# Reading the interface of a minibinder against a Burkholderia helix-turn-helix protein

The target is a helix-turn-helix domain-containing protein from Burkholderia, possibly just one domain of it: MSAPLRGPDPKAKLVSLRDVLAYNVRAHRVDRLLSQEALGFAAGLDRTFISQVESARVNVSIDNIERLAIALDLDPARLFLRP

The starting design is an 80-residue minibinder: HKLSESERRRLALERELRFKRKLLRTAEKRAAEGQEYQKRGKSPSHGGQDASAESLRARERFIRKQRREIRRLERELRSQ

Modelled complex:
């Protein structure tokens, strides 16, 4: 149950890779019932950085993509699948 | 033959436990990495966790909460 957590906008227009990454990070985080703060603790990243990733406002290094995938227990390729 | 309600519950608890154990191990690993960077005087990479006292306390609370939840799930599975 993710009532306190809001999933990604299903109508979002995913133009850039940042948009795709933002969508997938948010979707997988919410599926696992993690707050942005909790994901930050698991990935070793600031909650603010997580927020910026999910808003498609930041360049995310390959190393940080890997941290996110590990924290979410995902193959990193899954973060770039279009819905 | 369909899975019974109790079998579905047991499988769900096992999945949650596996994920929370990985989550805890990863969070502990990342916390140790952050401490190591600070001891060596290195700047954290872009997006690194804030080392303020408030942030460190929040991280510790998260880790303790995950340990408690793991213990709860382990007890629930034993009662199956």
């Amino acid at each position: 149950m993710s009532a306190p957590l809001r999933g990604p906008d299903p109508k979002a227009k995913l133009v850039s890779l940042r948009d795709v990454l933002a969508y997938n990070v948010r979707a997988h985080r919410v599926d696992r019932l993690l707050s942005q703060e909790a994901l930050g603790f698991a990935a070793g990243l600031d909650r603010t950085f997580i927020s910026q990733v999910e808003s498609a406002r930041v360049n995310v290094s390959i190393d940080n993509i890997e941290r996110l995938a590990i924290a979410l227990d995902l193959d990193p390729a899954r973060l770039f699948l279009r819905p | 033959h369909k899975l019974s309600e109790s079998e579905r519950r047991r499988l769900a608890l096992e999945r949650e436990l596996r994920f929370k154990r990985k989550l805890l191990r990863t969070a502990e690993k990342r916390a140790a990495e952050g401490q190591e960077y600070q001891k060596r005087g290195k700047s954290p990479s872009h997006g690194g966790q804030d080392a303020s006292a408030e942030s460190l306390r929040a991280r510790e609370r998260f880790i303790r909460k995950q340990r408690r939840e793991i213990r709860r799930l382990e007890r629930e599975l034993r009662s199956q």

The binder meets the site with two helices and the loop between them. Helix 1 runs past target R32, L34, A42, R67 and D73, the loop lies along target G44, L45 and D46, and helix 2 covers target A38 and F41. All structures and outcomes here come from a structural model, so take them as likely predictions that no experiment has checked.

Each design is compared with the best one so far, the incumbent. Swaps always refer to binder residues.

## The helices and the loop around target F41

The first design is F19R. In helix 1, F19 rests against target R32 and D73. Predicted binding is weaker, and the starting design stays the incumbent. The arginine variant has no reliable pose to inspect. It might have paired with D73, but it also brings positive charge toward R32 and removes a broad nonpolar surface, which probably matter more.

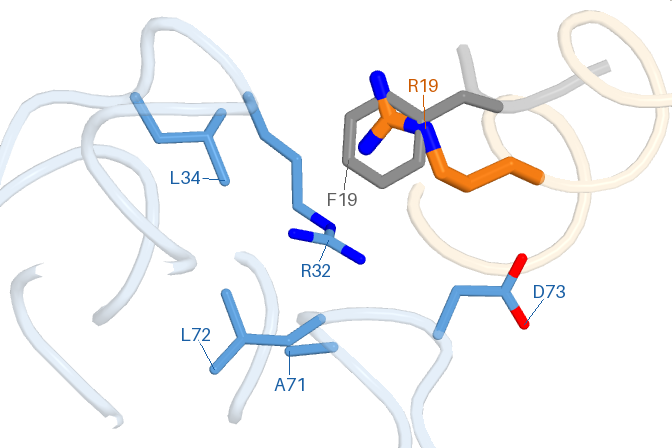
F19R beside target R32, L34, A71, L72 and D73, with the old side chain gray, the new one orange and the target's residues blue. Here and below, any dashes link polar atoms that lie close in one sampled model; the discussion ignores those that don't recur across predictions.

A58Q lengthens a small helix 2 residue that touches target F41. Predicted affinity holds level, so the alanine stays. Glutamine touches the same ring. Elsewhere, binder T26, G47 and G48 gain contacts while binder Q49 loses some packing, with no apparent net benefit.

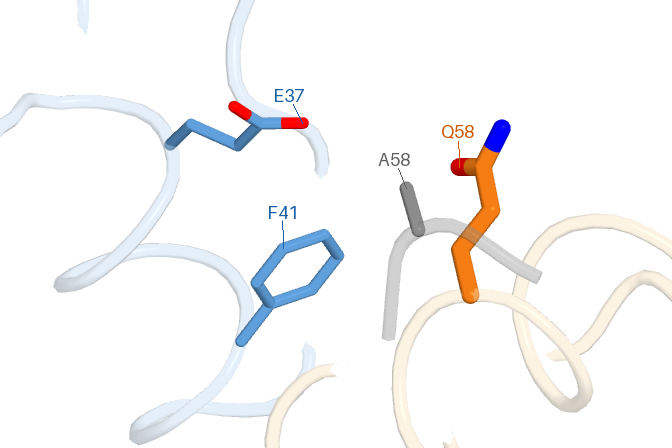
A58Q with target E37 and F41.

Q49M is in the loop, where the glutamine hydrogen-bonds to the backbone of target G40 and lies against F41, G44 and L45. This design is a far better predicted binder and becomes the incumbent. Methionine keeps that packing, and its backbone now hydrogen-bonds to the backbone of G44. The patch is largely nonpolar, so a flexible, greasy side chain probably suits it better than an amide that is costly to strip of water.

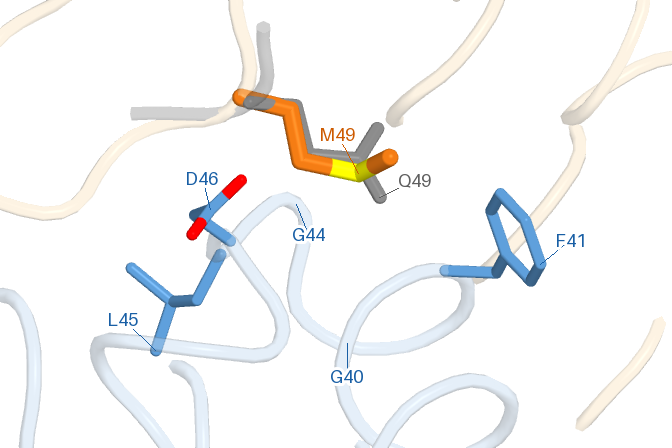
Q49M among target G40, F41, G44, L45 and D46.

A27F puts a large ring on helix 1, where the alanine only grazes target F41 and A42. Predicted affinity falls steeply, and the swap is dropped. No dependable pose emerges. The likeliest explanation is crowding: a light contact does not mean there is a cavity to fill.

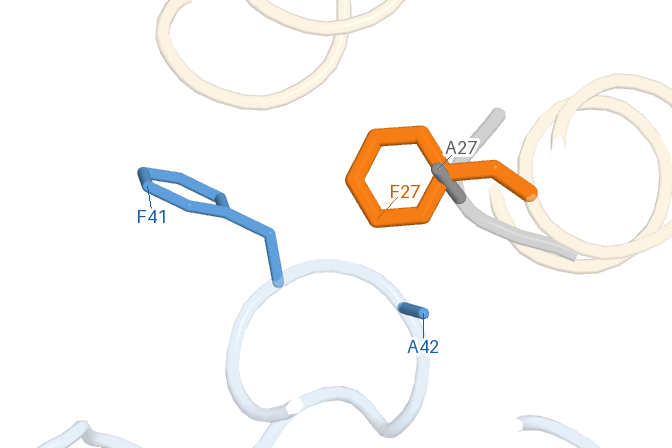
A27F next to target F41 and A42.

F62N replaces the helix 2 ring that covers target A38 and F41. It scores far below the incumbent and is set aside. Asparagine still meets F41 but no longer packs against A38. A short polar group is probably a poor cover for this hydrophobic surface.

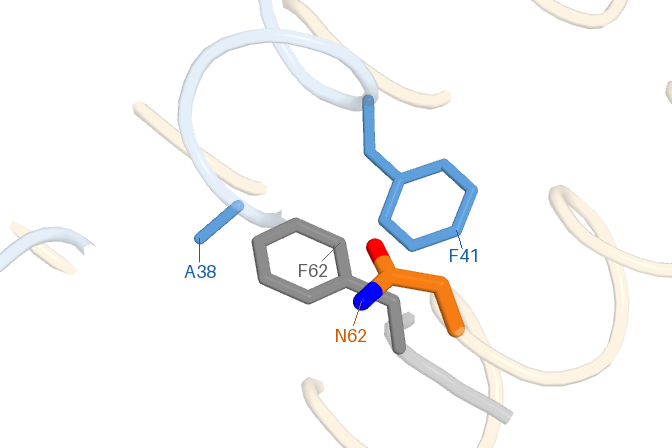
F62N with target A38 and F41.

## The loop and the flanking helices near target R67

G48Q adds a side chain to a loop glycine that only brushes target G44, L45 and D46. Predicted binding is stronger, and Q48 joins M49 in the incumbent. The glutamine lies against target L45 and R67 and hydrogen-bonds to N64 and R67. It seems long enough to reach these polar partners, and being neutral, it can approach the arginine without repulsion.

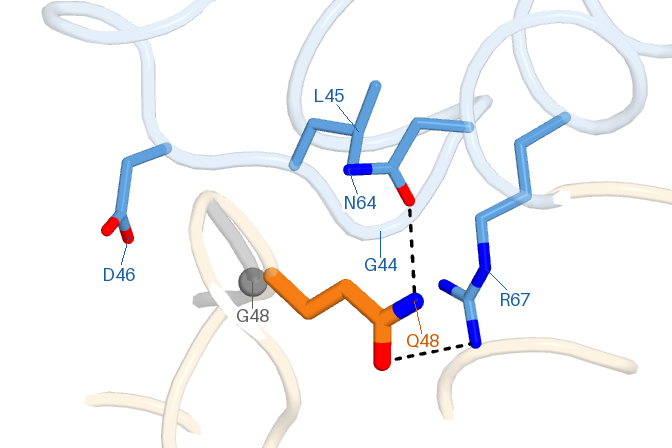
G48Q with target G44, L45, D46, N64 and R67.

The next design combines L23Q, R30V and F62I. L23 packs against target L34 and A42, and F62 against A38 and F41. R30 hydrogen-bonds to the backbone of target A43 and lies along A43, G44 and the like-charged R67. The result is a much poorer predicted binder, and none of the swaps is kept. There is no trustworthy pose, and the blame cannot be divided. Any relief from removing a positive charge near R67 is presumably outweighed by disturbed packing.

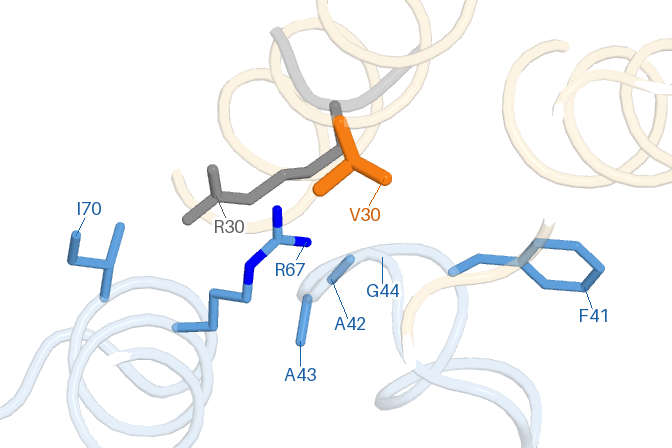
R30V, with the variant laid onto the earlier design's pose, near target F41, A42, A43, G44, R67 and I70.

R59P changes another helix 2 residue that leans on target F41. Predicted affinity drops sharply, so R59 remains. The model cannot place this variant with confidence. Proline lacks the backbone NH that a helix needs, so a distorted helix 2 is a plausible cause, and the result says little about arginine itself.

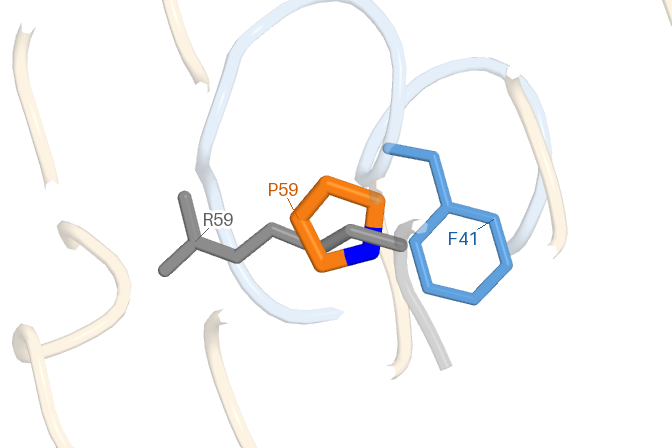
R59P beside target F41.

M49N returns to the loop, where methionine now sits against target G40, F41, G44 and L45. Predicted binding is far weaker, and methionine keeps its place. Asparagine retains the backbone bond to G44 and adds hydrogen bonds to D46 and the L45 backbone, but loses its packing on G40 and F41. Together with the glutamine result, this suggests that nonpolar coverage is worth more here than extra hydrogen bonds.

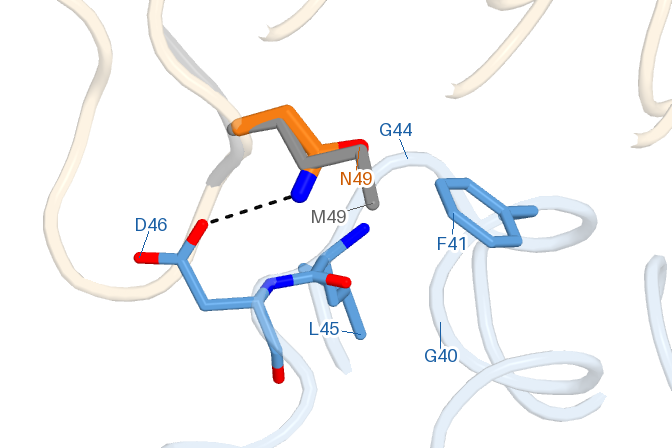
M49N among target G40, F41, G44, L45 and D46.

K22Y, Q48R and F62V come together. K22 forms a salt bridge with target D73, Q48 hydrogen-bonds to N64 and R67, and F62 covers A38 and F41. The design scores well below the incumbent, a large loss, and is discarded.

The binder shifts on the target. Y22 hydrogen-bonds to target E66, R48 sits near the positive R67 without the glutamine's bonds, and V62 only skims A42 and I70. Binder F19 leaves target R32, L34 and L72 for D75, while binder K20 takes over the pairing with D73. Any of the swaps could contribute, and the new contacts apparently do not repay those lost.

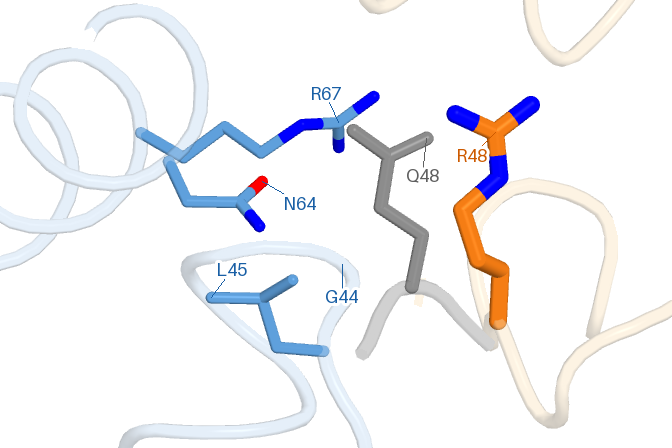
Q48R with target G44, L45, N64 and R67.

## Helix 1, the loop by target F49, and the face of helix 2

Another design brings E16R, T26S and H46Y. In helix 1, E16 has no lasting target contact, and T26 lightly touches target A42, I70 and A71. In the loop, H46 packs against target F49 and hydrogen-bonds through its backbone to N64. Predicted affinity rises, and all three swaps enter the incumbent.

R16 now rests on target L33, S26 hydrogen-bonds to the backbone of A42, and Y46 extends its packing to target V58. Each is a plausible source of the gain, but this design cannot separate them.

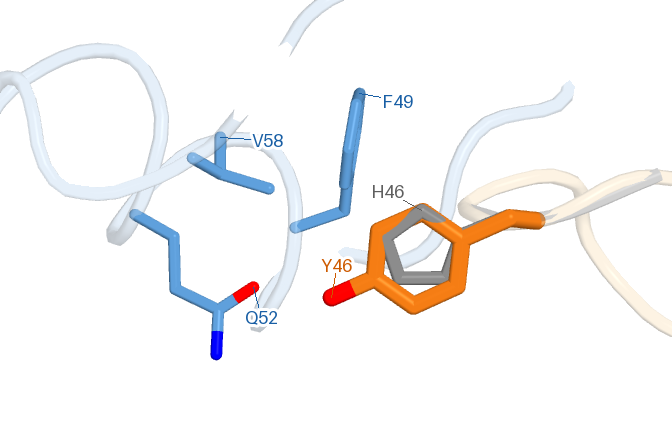
H46Y beside target F49, Q52 and V58.

F62I now appears alone, replacing the ring over target A38 and F41 with a branched hydrophobic side chain. It makes a far poorer predicted binder, so F62 stays. Like asparagine, isoleucine keeps F41 and loses A38. Binder M49 also slips off target G40, despite small gains elsewhere in the loop. Hydrophobicity alone seems insufficient, and the ring's reach and flat shape probably matter. This swap could also account for much of the loss when it accompanied L23Q and R30V.

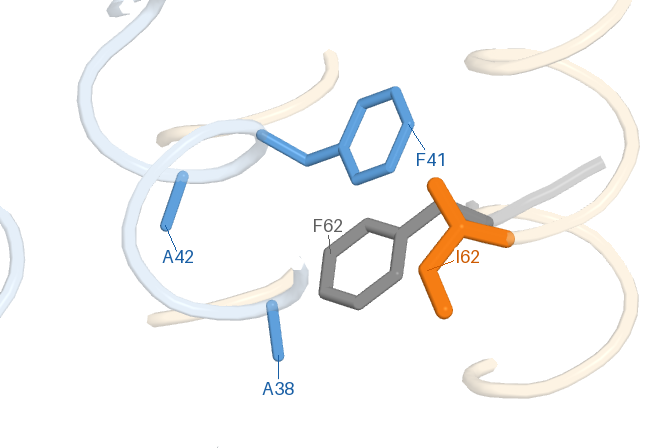
F62I with target A38, F41 and A42.

L11I, K29R and Y46H form the next design. Neither L11 nor K29 has a persistent target contact, while Y46 touches target F49 and V58 and bonds to N64 through its backbone. Predicted binding is essentially unchanged, and the incumbent stands. I11 makes no steady contact either, R29 just grazes target I70, and H46 gives up V58 but keeps the rest. Unless the other swaps mask a loss, tyrosine adds little, which points toward R16 or S26 for the earlier gain.

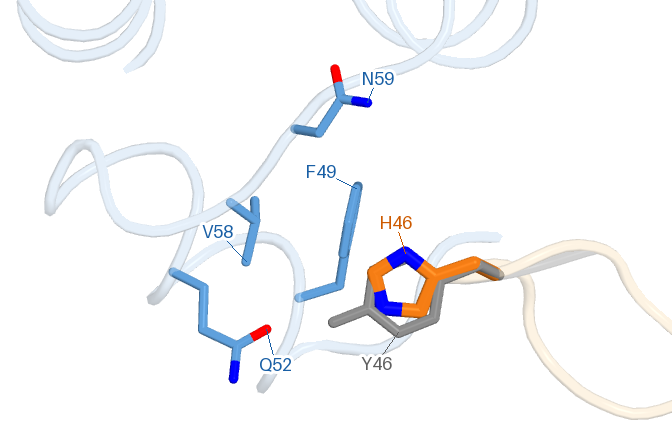
Y46H near target F49, Q52, V58 and N59.

A58I tries a branched hydrophobe where alanine touches target F41. It scores level with the incumbent and is not adopted. Isoleucine meets the same ring and nothing new. With alanine, glutamine and isoleucine all behaving alike, this position probably sits on the rim of the patch, where extra bulk buries little.

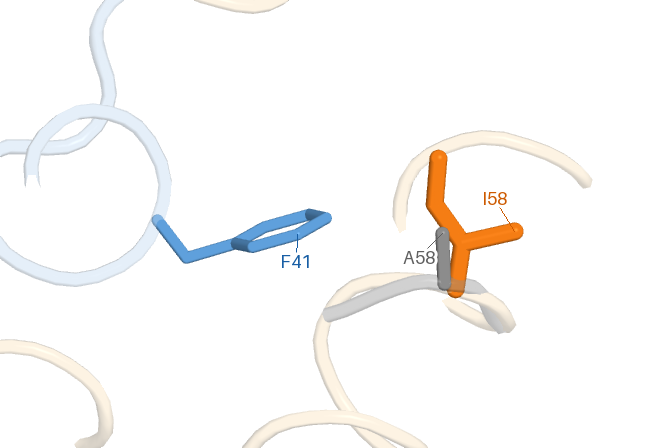
A58I beside target F41.

R16K, Q48N and F62Y are all conservative swaps. R16 rests on target L33, Q48 packs against L45 and R67 while bonding to N64 and R67, and F62 covers A38 and F41. Predicted affinity falls, and the incumbent is retained. K16 loses L33, and the shorter N48 loses the hydrogen bonds and only brushes its neighbors. Y62 keeps the phenylalanine's contacts. That makes positions 16 and 48 the likelier culprits, though a cost from the tyrosine hydroxyl cannot be excluded.

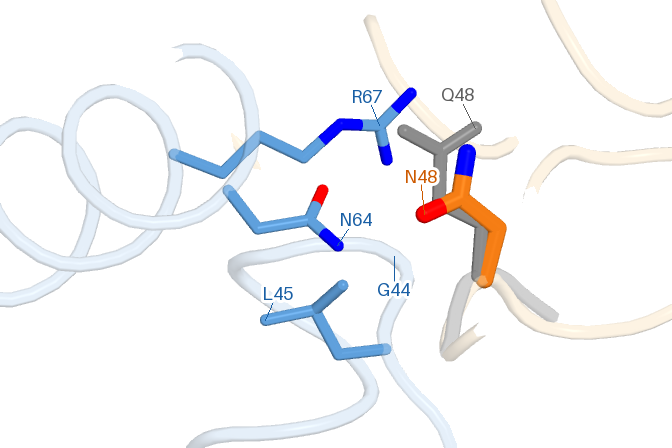
Q48N with target G44, L45, N64 and R67.

Y46K removes the loop ring that lies on target F49 and V58, at the position whose backbone bonds to N64. The design is about as good a predicted binder as the incumbent, and tyrosine stays. Lysine loses the packing but preserves the backbone bond. Histidine and tyrosine make that bond too, so the main chain may matter more here than the side chain.

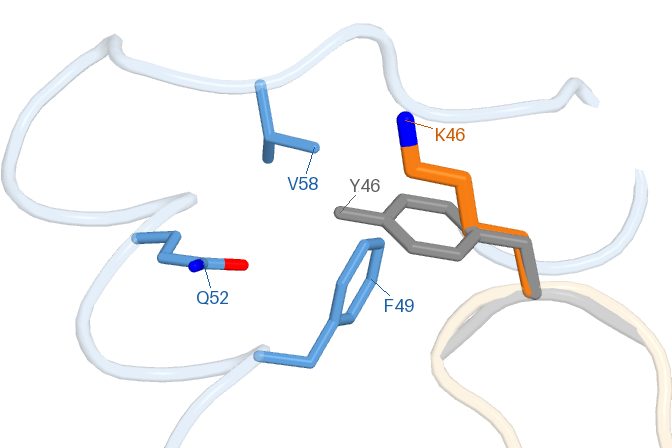
Y46K near target F49, Q52 and V58.

## The whole interface

The best design carries E16R, T26S, H46Y, G48Q and Q49M. Its predicted binding is far stronger than that of the start, and its interface is modelled with confidence.

Its sequence is: HKLSESERRRLALERRLRFKRKLLRSAEKRAAEGQEYQKRGKSPSYGQMDASAESLRARERFIRKQRREIRRLERELRSQ

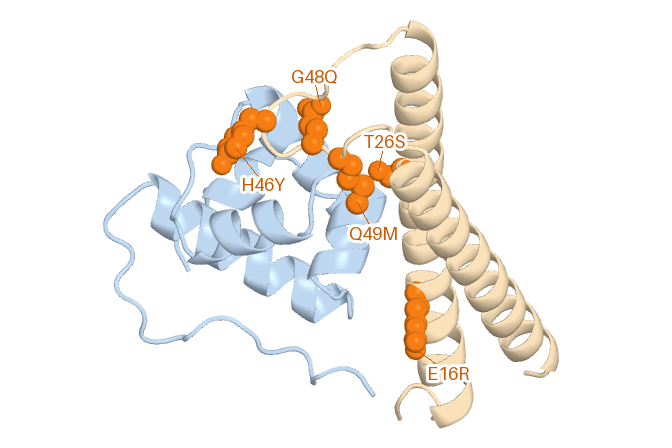
The final complex, with the target pale blue, the binder pale orange and the side chains that differ from the start as orange spheres.

The predictions favor, above all, good nonpolar cover around target F41. That means a long, flexible hydrophobe at binder position 49 and an aromatic ring at 62 that also reaches target A38, with methionine and phenylalanine the best supported. Next door, position 48 favors glutamine, which is neutral and long enough to hydrogen-bond to target N64 and R67. Backbone bonds from binder residues 46, 47 and 49 hold the loop against the target.

On helix 1, the predictions favor keeping F19 against target R32, L34, L72 and D73, and a small residue at 27. R16 and S26 look useful, though neither is tested alone. The best design also keeps L23 on target L34 and A42, R30 along A43 and G44, and salt bridges from binder K22 to target D73 and binder E33 to target R67, but their individual worth is unknown. Positions 46 and 58 tolerate quite different side chains.

The predictions argue against amides at 49, smaller side chains at 62, arginine at 19, a bulky ring at 27 and proline at 59. More tentatively, they disfavor a shorter or positively charged residue at 48.